# Substitution by substitution: a minibinder against a HIT domain protein

Our target was a HIT domain-containing protein from Bacteria candidate phyla.

Target sequence: MQIKYHDIVAHNLKYNLCPFCDMPPKFILESSQYFFVTLARAPYIKDHLLIIPHRHVVLFNDLSTKEVKDLMSLVSKRDDFLHQTHSDINLLLRDGFVGGKVGKSVNHMHFHLIPDLAIGHEEKSGTEREFLSEKEYLKRIQTIKKTCKSSQE

Starting binder: MKLDLEKMTSKEKVKLFLKLLKEEGASEKTIKDFEEYVKEREGNVSLLNMPIFFGEPSEENMKDYKKVISKIDPKKGKDVEKMYKEWKKLQ

Predicted structure:
């Protein structure tokens, strides 16, 4: 049975759950002092990465200077990684609240790195996407870990 | 009593949750499982989500967690079993 992303979002809103708080280490590609890197579980495209603060912060201006510097270091590293196999990268932040005009589905801040896909205007949340099963999600995470380690470290 | 978990440090939240688990008579297994949940995250926990989803709790854990959640957030405590059953369907 295919799980639709909107069903996950609705469940989280109904129960006031945050999918990025307390993220299991097995889903984490890399952690810094203030952020972690993961694969989008409802990806727009192959290799859609997210960079997410450990603490539950919603708005960009609520980041400290130290957090901003840490974020940009991770962005630079993962942008370089993605360019090894992709031509163009979108860096996208929907800075606001769920229910606002930018189509943010989760209040917890998350920076998208989206390779090789033209991102257009949407009046609502983006295109319906498959929510990956845990097994498929872990498989893709492990593949990325092996690729990143062999090519960059 | 309504606690503002977002204003508490991770250490304060863990201490509170453990205290309440013990006060509510949680089994030693539930306490150990919660401590492992915290250890896996190196103490970096928000507890805004219940350990229920990412810890994949046993029925015993669910009963013990529900008692604590009901003291912290009665609305979530009321819904915890329904919420978990619905979450399982989305996996």
């Amino acid at each position: 049975m295919q799980i639709k992303y909107h069903d996950i979002v609705a469940h989280n809103l109904k129960y006031n759950l945050c999918p990025f708080c307390d993220m299991p280490p097995k889903f984490i590609l890399e952690s810094s002092q203030y952020f972690f890197v993961t694969l989008a579980r409802a990806p727009y495209i192959k290799d859609h990465l997210l960079i997410i603060p450990h603490r539950h912060v919603v708005l960009f201006n609520d980041l400290s200077t130290k957090e901003v510097k840490d974020l940009m270091s991770l962005v630079s590293k993962r942008d370089d990684f993605l360019h090894q196999t992709h031509s163009d990268i979108n860096l996208l932040l929907r800075d606001g609240f769920v229910g606002g005009k930018v189509g943010k589905s989760v209040n917890h801040m998350h920076f998208h790195l989206i390779p090789d896909l033209a991102i257009g205007h949407e009046e609502k949340s983006g295109t319906e996407r498959e929510f990956l099963s845990e097994k498929e999600y872990l498989k893709r995470i492990q593949t990325i870990k092996k690729t990143c380690k062999s090519s960059q470290e | 009593m309504k606690l503002d978990l977002e204003k508490m440090t991770s250490k304060e939240k863990v201490k509170l949750f453990l205290k309440l688990l013990k006060e509510e008579g949680a089994s030693e297994k539930t306490i150990k499982d919660f401590e492992e949940y915290v250890k896996e995250r190196e103490g970096n926990v928000s507890l805004l989500n219940m350990p229920i989803f990412f810890g994949e709790p046993s029925e015993e854990n669910m009963k013990d967690y529900k008692k604590v959640i009901s003291k912290i957030d009665p609305k979530k405590g009321k819904d915890v079993e329904k919420m978990y059953k619905e979450w399982k369907k989305l996996q």

Every structure and every change in binding here was predicted by computer, and none was measured at the bench.

## 1. Glu40→Lys + Leu47→Met + Phe54→Tyr + Asp79→Ala

We began with the starting binder as the reference. Its Glu40, in helix 2, rested on the target's Pro25, and Asp79, in helix 4, on Tyr15. In the binder's long loop, Leu47's backbone hydrogen-bonded to the target's Asp22, while Phe54 lay against Pro19 and Pro24.

Predicted affinity was lower. The complex could not be placed reliably, so no single substitution could be blamed.

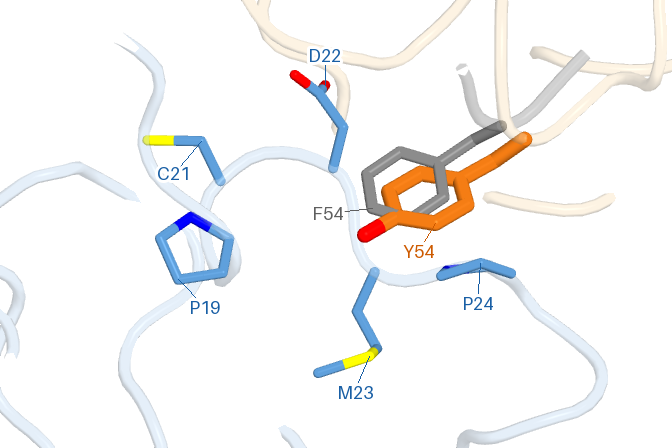
Phe54→Tyr, with the old side chain gray, the new one orange, and target residues Pro19, Asp22 and Pro24 blue. In every panel, a dashed line is a polar contact in that particular model; a bond that most other predictions lack is treated as absent in the text.

## 2. Leu47→Arg

Now take the binder's Leu47 alone, whose contact with the target's Asp22 ran through its backbone.

This one substitution lowered predicted affinity and left the pose uncertain. You might expect arginine to suit a nearby aspartate, and the contacts did not explain the result. Perhaps leucine helped shape the loop.

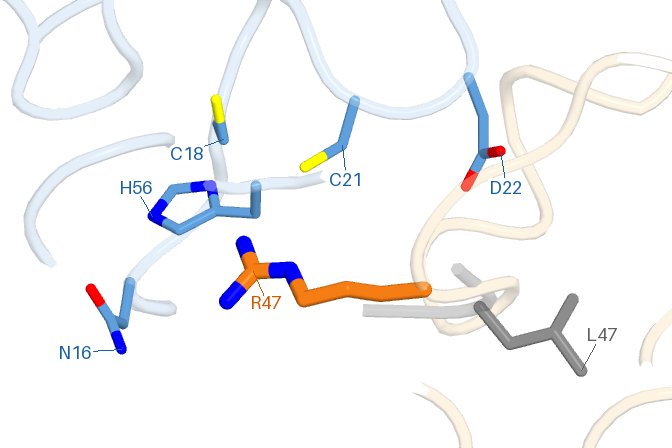
Leu47→Arg near the target's Cys21, Asp22 and His56.

## 3. Arg41→Asn + Leu90→Ile

The binder's Arg41, in helix 2, lay against the target's Asp22 and hydrogen-bonded to its backbone. Leu90, at the end of helix 4, covered the target's Ile8 and His11.

Predicted affinity fell, and no dependable pose emerged. Asparagine lacks arginine's reach and charge, and isoleucine suits a helix less well than leucine, so either could have contributed.

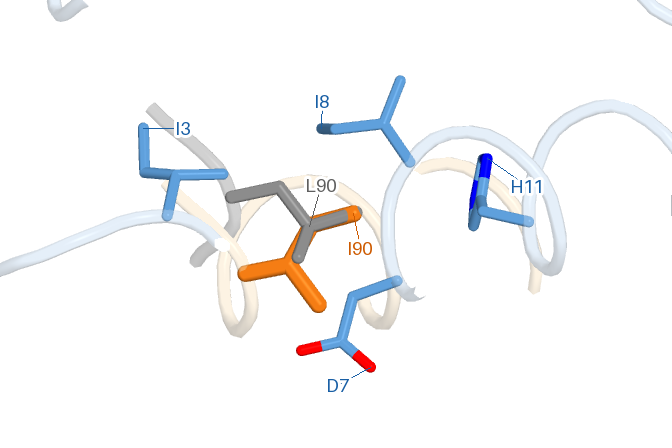
Leu90→Ile beside the target's Asp7, Ile8 and His11.

## 4. Asn44→Gly + Leu48→Lys + Met83→Arg

In the binder's loop, Asn44 grazed the target's Asp22 and Leu48 leaned on His56. Met83, in helix 4, sat against the target's Tyr15 and Leu17, its backbone hydrogen-bonded to His11.

The combination had lower predicted affinity. Without a trustworthy pose, that told us little about its individual parts.

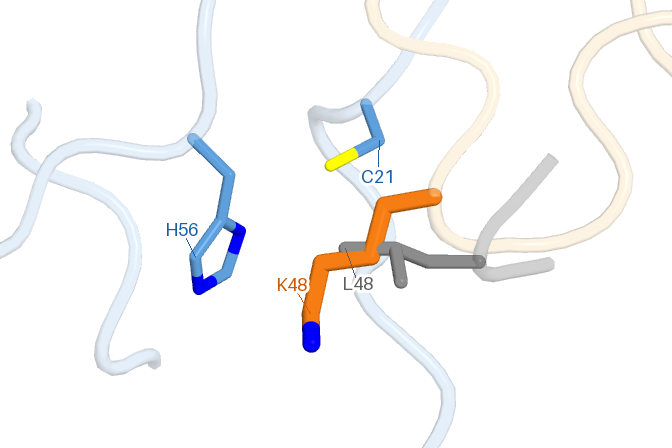
Leu48→Lys with the target's Cys21 and His56.

## 5. Leu48→Lys + Lys82→Asp + Glu86→Asp

Here the binder's Leu48, on the target's His56, changed along with two helix 4 residues. Lys82 stood near the target's like-charged Lys14. Glu86 formed a salt bridge with that lysine, and both hydrogen-bonded to and packed against the target's Tyr15.

Predicted affinity rose, and this became the reference. Lys48 touched the target's Cys18 as well as His56, Asp82's backbone bonded to Tyr15, and Asp86 kept the glutamate's contacts. Relief of charge repulsion was a plausible reason, though it was not isolated.

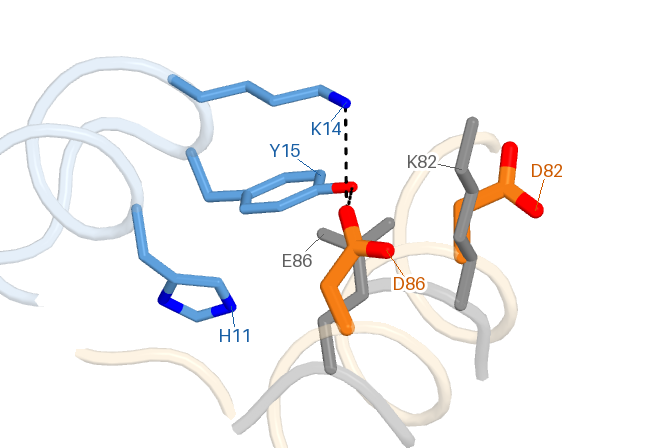
Glu86→Asp and Lys82→Asp facing the target's His11, Lys14 and Tyr15.

## 6. Arg41→Ser + Val45→Arg + Asn49→Ser

By now the binder's Arg41 stretched across the target's Asp22, Pro24 and Pro25, still bonded to Asp22's backbone. In the loop, Val45 only brushed Asp22, while Asn49 lay on the target's Cys18 and hydrogen-bonded to the backbones of Cys18 and Cys21.

Predicted affinity was much lower, with no reliable pose. Serine can hydrogen-bond, but it may have been too short at either position.

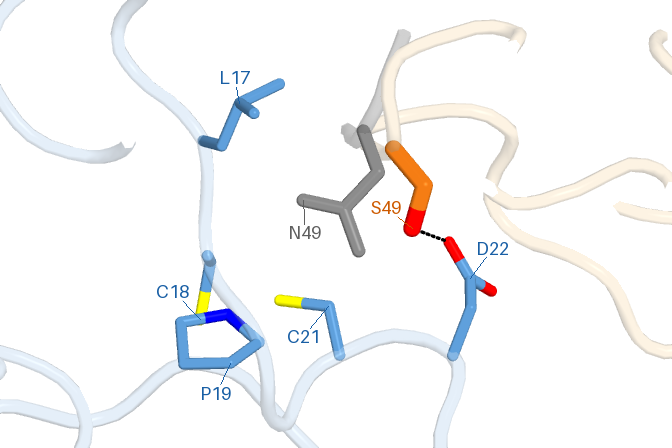
Asn49→Ser among the target's Cys18, Cys21 and Asp22.

## 7. Leu16→Ala + Arg41→Asn + Asp82→Leu + Trp87→Val

The binder's Leu16, in helix 1, had no lasting target contact, and Trp87, in helix 4, scarcely reached the target's His11. Arg41 spanned the target's Asp22, Pro24 and Pro25, and Asp82's backbone bonded to Tyr15.

Down went predicted affinity, by a long way, and the pose became doubtful. Besides losing the arginine, the binder may have suffered internally from shrinking two large hydrophobic residues.

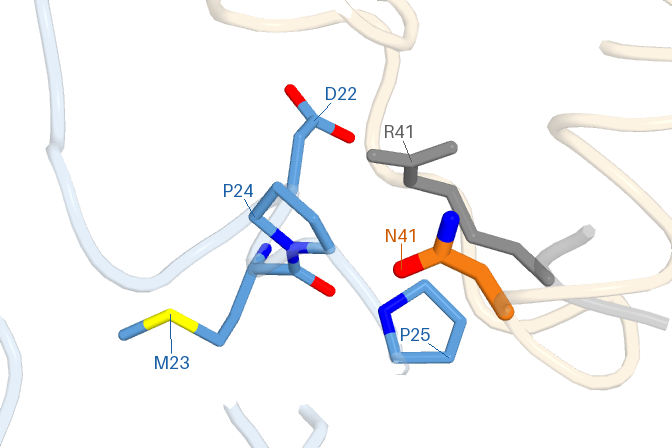
Arg41→Asn beside the target's Asp22, Met23, Pro24 and Pro25.

## 8. Glu40→Gly + Phe54→Val

The binder's Glu40 still rested on the target's Pro25, whereas Phe54 no longer held a consistent target contact.

This pair gave higher predicted affinity and was carried forward. Gly40 hardly touched Pro25, and Val54 made no regular contact, so look at the neighbors. The binder's Tyr37 gained packing on Pro25 and a bond to the backbone of the target's Asp22. Arg41 left Asp22 and bonded to Met23's backbone. The smaller side chains may have let helix 2 settle differently.

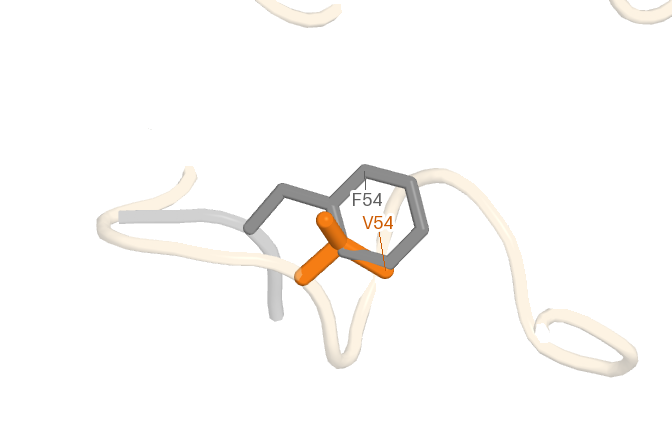
Phe54→Val, with the old binder laid onto the new pose and no target residue close enough to draw.

## 9. Met83→Arg

What about the binder's Met83 by itself? It lay against the target's Tyr15 and Leu17, with a backbone hydrogen bond to His11.

Predicted affinity was higher, giving us a new reference. Arg83 kept the packing, presumably through its long hydrocarbon stem, and its backbone now bonded to Tyr15. Elsewhere, the binder's Arg41 and Asn44 gained hydrogen bonds to the target's His54, Leu90 reached Asp7, and Tyr37 lost a bond to Asp22. The benefit may have come from reseating the interface. Notice that this substitution had also been in design 4, with different partners on a different reference.

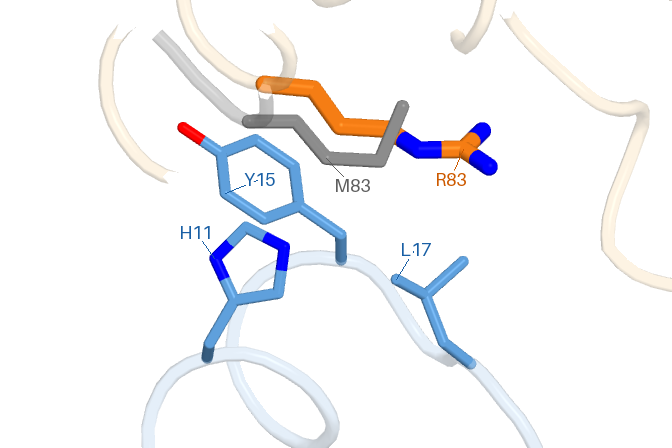
Met83→Arg against the target's His11, Tyr15 and Leu17.

## 10. Tyr37→Met + Arg41→Lys + Leu47→Ala + Lys76→Arg

The binder's Tyr37 and Arg41 both covered the target's Pro25, and Arg41 also touched Ile28 and bonded to His54 and Met23's backbone. Leu47's backbone held the target's Asp22, while Lys76, in helix 4, skimmed Asn16.

We saw far lower predicted affinity and no credible pose. Lysine keeps arginine's charge but cannot hydrogen-bond as widely, which was one possible cause among several.

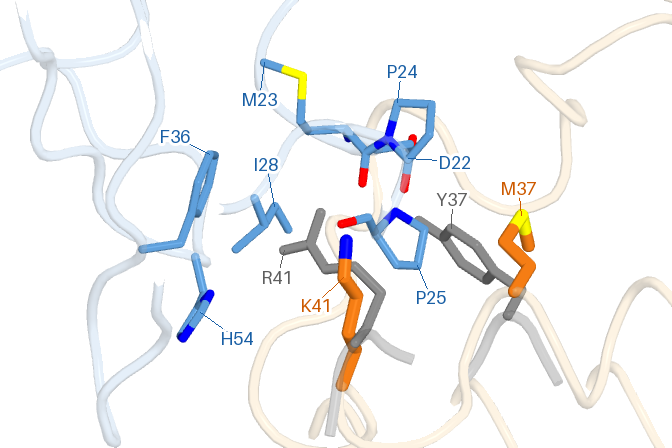
Arg41→Lys and Tyr37→Met, laid onto the earlier design's pose, near the target's Met23, Pro25, Ile28 and His54.

## 11. Glu35→Leu + Asn44→Gly + Asp79→Glu

The binder's Glu35, in helix 2, had no regular target contact. Asn44 touched and hydrogen-bonded to the target's His54, and Asp79 rested on Tyr15.

Predicted affinity came out lower. Leu35 stayed off the target, Gly44 all but lost His54, and Glu79 remained on Tyr15, whose backbone gained a bond from the binder's Lys76. The lost His54 bond was one suspect, and an effect of Leu35 on the binder itself was another.

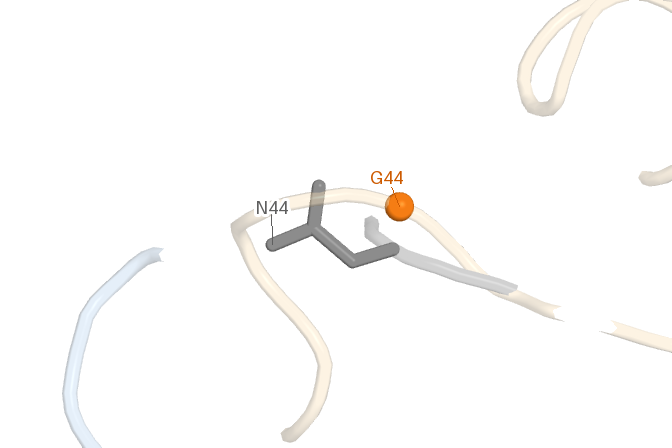
Asn44→Gly, with the old binder laid onto the new pose and no target residue near enough to show.

## 12. Asn49→Arg + Lys76→Leu + Leu90→Met

The binder's Asn49 nestled against the target's Leu17 and Cys18, bonding to Cys18's backbone and, through its own backbone, to Asp22. Lys76 grazed the target's Asn16, and Leu90 covered Asp7, Ile8 and His11.

The result was a steep drop in predicted affinity, without a convincing pose. Arginine may have been too large for a site where a compact amide met the target's main chain.

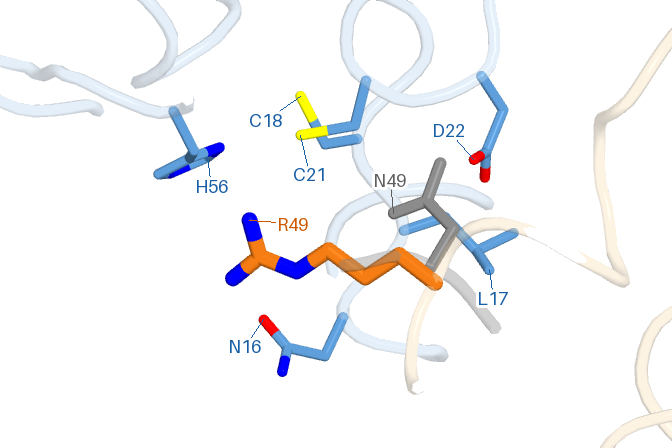
Asn49→Arg near the target's Leu17, Cys18 and Asp22.

## 13. Asp79→Glu + Lys89→Glu

Both positions lay in the binder's helix 4, Asp79 on the target's Tyr15 and Lys89 without a stable target contact.

Predicted affinity was essentially unchanged, so the reference stayed. Glu79 kept the packing, Glu89 made no steady contact, and the binder's Lys76 again bonded to Tyr15's backbone. Evidently that extra bond did not guarantee a gain.

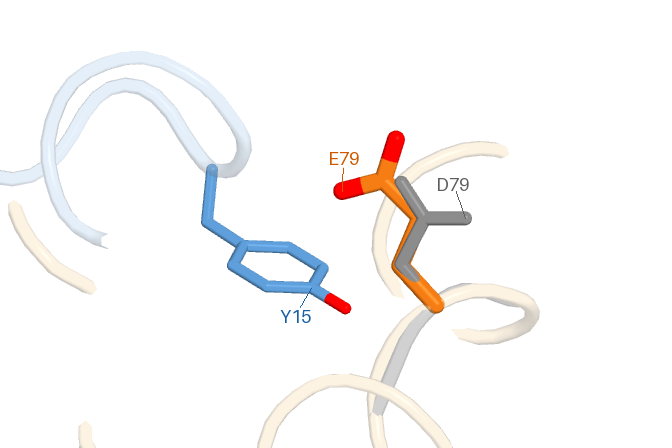
Asp79→Glu next to the target's Tyr15.

## 14. Tyr37→Leu + Glu42→Gln + Lys48→Thr + Asn49→Arg

The binder's Tyr37 sat on the target's Pro25. In the loop, Glu42 just reached the target's Ser31, Lys48 lay against Cys21 and His56, and Asn49 engaged Leu17, Cys18 and Asp22.

This design was far lower in predicted affinity and could not be positioned with confidence. It shared Arg49 with design 12, which strengthened that suspicion, although the smaller residues at 37 and 48 could also have cost packing.

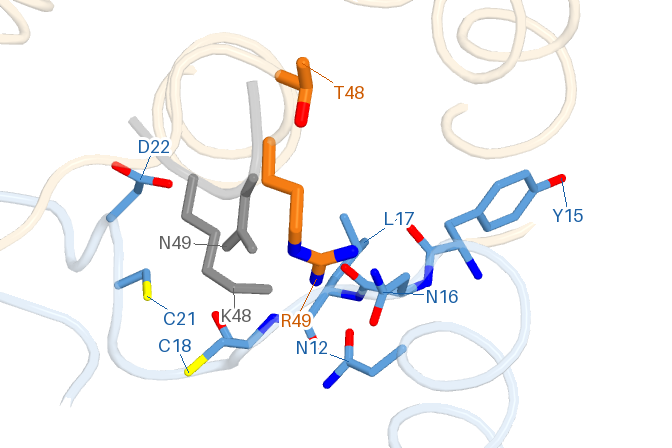
Asn49→Arg and Lys48→Thr, laid onto the earlier design's pose, by the target's Leu17, Cys18, Cys21 and Asp22.

## 15. Leu47→His + Lys48→Leu + Arg83→Gln

The binder's Leu47 made its backbone bond to the target's Asp22, and Lys48 touched Cys21 and His56. Arg83 lay on the target's Tyr15 and Leu17, its backbone bonded to Tyr15.

Predicted affinity sank sharply, and the pose was unresolved. Replacing Leu47 had been costly once on its own, but losing the two long, basic side chains may also have mattered.

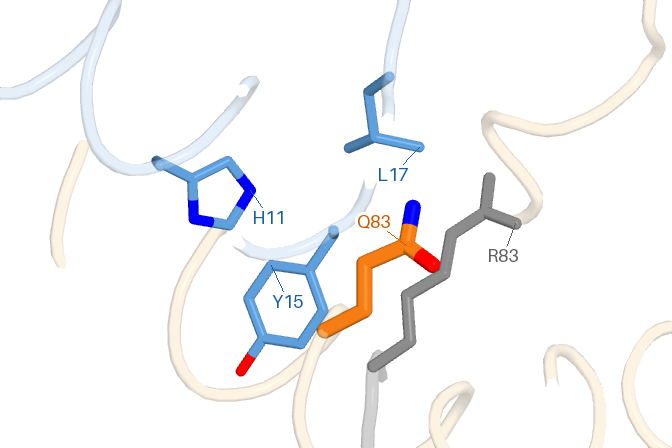
Arg83→Gln with the target's His11, Tyr15 and Leu17.

## 16. Glu42→Gly + Asn44→Gly + Lys78→Glu + Asp79→Glu

In the binder's loop, Glu42 brushed the target's Ser31, and Asn44 touched and bonded to His54. In helix 4, Lys78 had no consistent target contact, and Asp79 rested on the target's Tyr15.

Predicted affinity went up, and all four substitutions entered the reference. The glycines made only glancing contacts, Glu78 made no steady one, and Glu79 stayed on Tyr15. The binder's Arg41 gave up the target's His54 and bonded to Ser31 through its backbone. Asn49 now packed on the target's Asp22 and bonded to it by side chain, replacing backbone bonds from Leu47 and Asn49.

Perhaps the glycines let the loop rearrange. Gly44 and Glu79 had also been in design 11, so losing Asn44's bond was not always decisive.

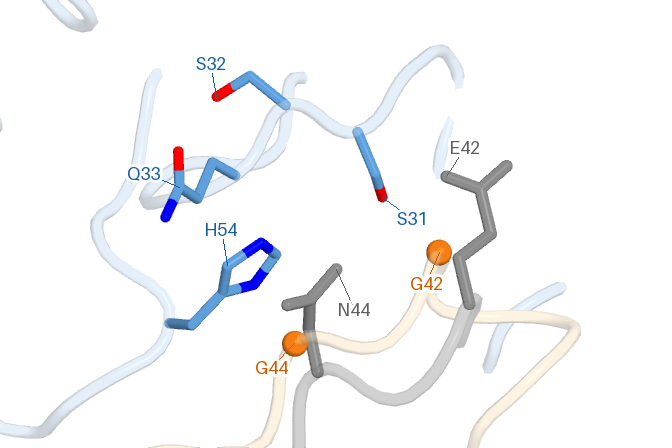
Asn44→Gly and Glu42→Gly near the target's Ser31 and His54.

## 17. Gly44→Asn + Asp82→Lys + Arg83→Glu + Asp86→Glu

The binder's Gly44 hardly met the target's His54. Asp82, Arg83 and Asp86 all hydrogen-bonded to the target's Tyr15, with Arg83 also touching Leu17 and Asp86 salt-bridged to Lys14.

Predicted affinity was much lower. Asn44 packed on His54 and Glu86 preserved the aspartate's contacts. Glu83 kept its packing, but positions 82 and 83 lost their backbone bonds to Tyr15, and Lys82 again faced the target's Lys14. The binder's Arg41 lost the target's Ser31, while Tyr37, Leu47 and Lys48 gained bonds to Asp22. Repulsion and a looser hold on Tyr15 may have outweighed those gains.

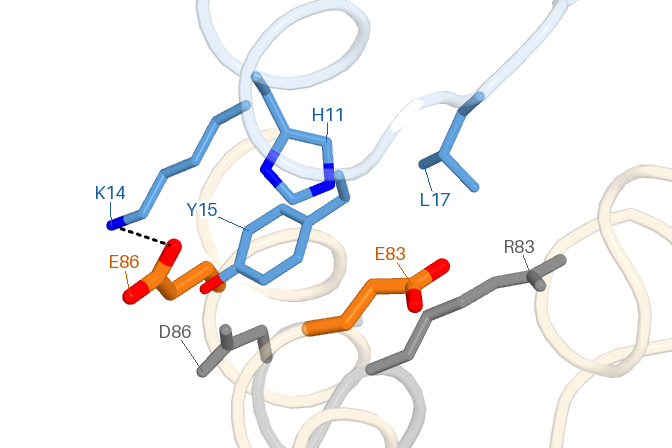
Asp86→Glu and Arg83→Glu opposite the target's Lys14, Tyr15 and Leu17.

## 18. Arg41→Asn + Gly44→Leu + Asn49→Phe + Asp86→Glu

The binder's Arg41 engaged the target's Met23, Pro25, Ile28 and Ser31, and Gly44 skimmed His54. Asn49 lay on the target's Leu17, Cys18 and Asp22, bonding to the latter two. Asp86 held the target's Lys14 and Tyr15.

A large fall in predicted affinity followed, and no secure pose was found. Phenylalanine cannot make asparagine's side-chain hydrogen bonds, and shortening Arg41 probably added to the loss.

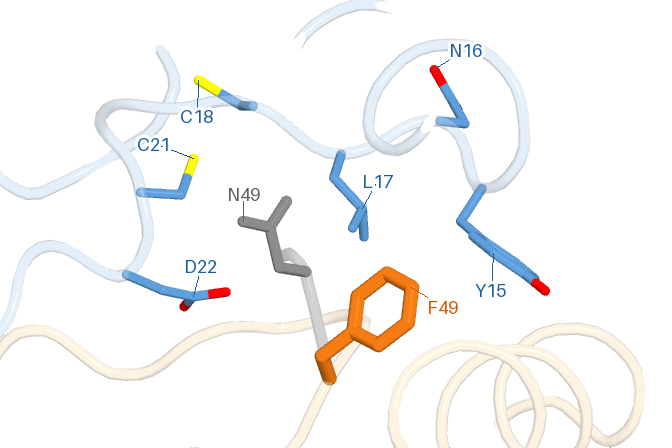
Asn49→Phe, laid onto the earlier design's pose, among the target's Leu17, Cys18 and Asp22.

## What this target wanted

The best was design 16, which also carried the substitutions from designs 5, 8 and 9. Its predicted affinity was far higher than the starting binder's, and its interface was modelled with confidence.

Final binder: MKLDLEKMTSKEKVKLFLKLLKEEGASEKTIKDFEEYVKGRGGGVSLKNMPIFVGEPSEENMKDYKKVISKIDPKKGEEVEDRYKDWKKLQ

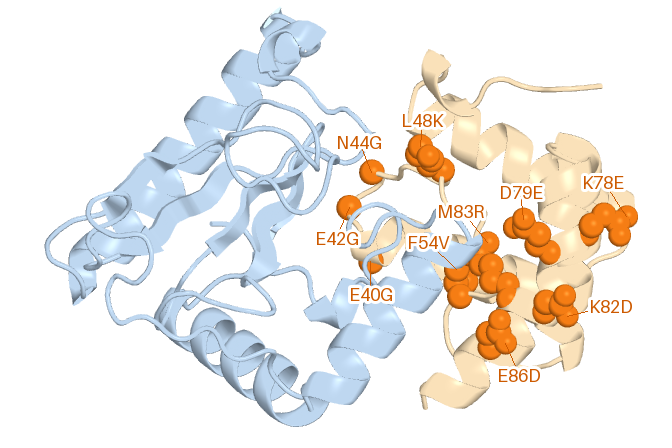
The whole final complex, with the target pale blue, the binder pale orange, and side chains that differ from the start as orange spheres.

So what did the predictions favor? On helix 4, they favored surrounding the target's Tyr15 with the binder's Lys76, Glu79, Asp82, Arg83 and Asp86. That meant acidic residues at 82 and 86, near the target's Lys14, and a long side chain at 83 across Tyr15 and Leu17. Arginine there was the only gain traced to one substitution. The binder's hydrophobic Leu90 covered the target's Asp7, Ile8 and His11.

On helix 2, they favored aromatic Tyr37 on the target's Pro25, and Arg41 reaching Ile28 and Met23's backbone. In the binder's loop, they favored Asn49's compact amide bonded to the target's Cys18 and Asp22, with Ser46 on Cys21 and long Lys48 on Cys21 and His56. Glycines at binder positions 40, 42 and 44 accompanied gains, perhaps by providing room and flexibility.

Finally, the predictions argued against a positive charge at binder position 82 and against replacing Arg41, Leu47 or Asn49. Every design that replaced one of those three had lower predicted affinity, although only Leu47→Arg was tested alone.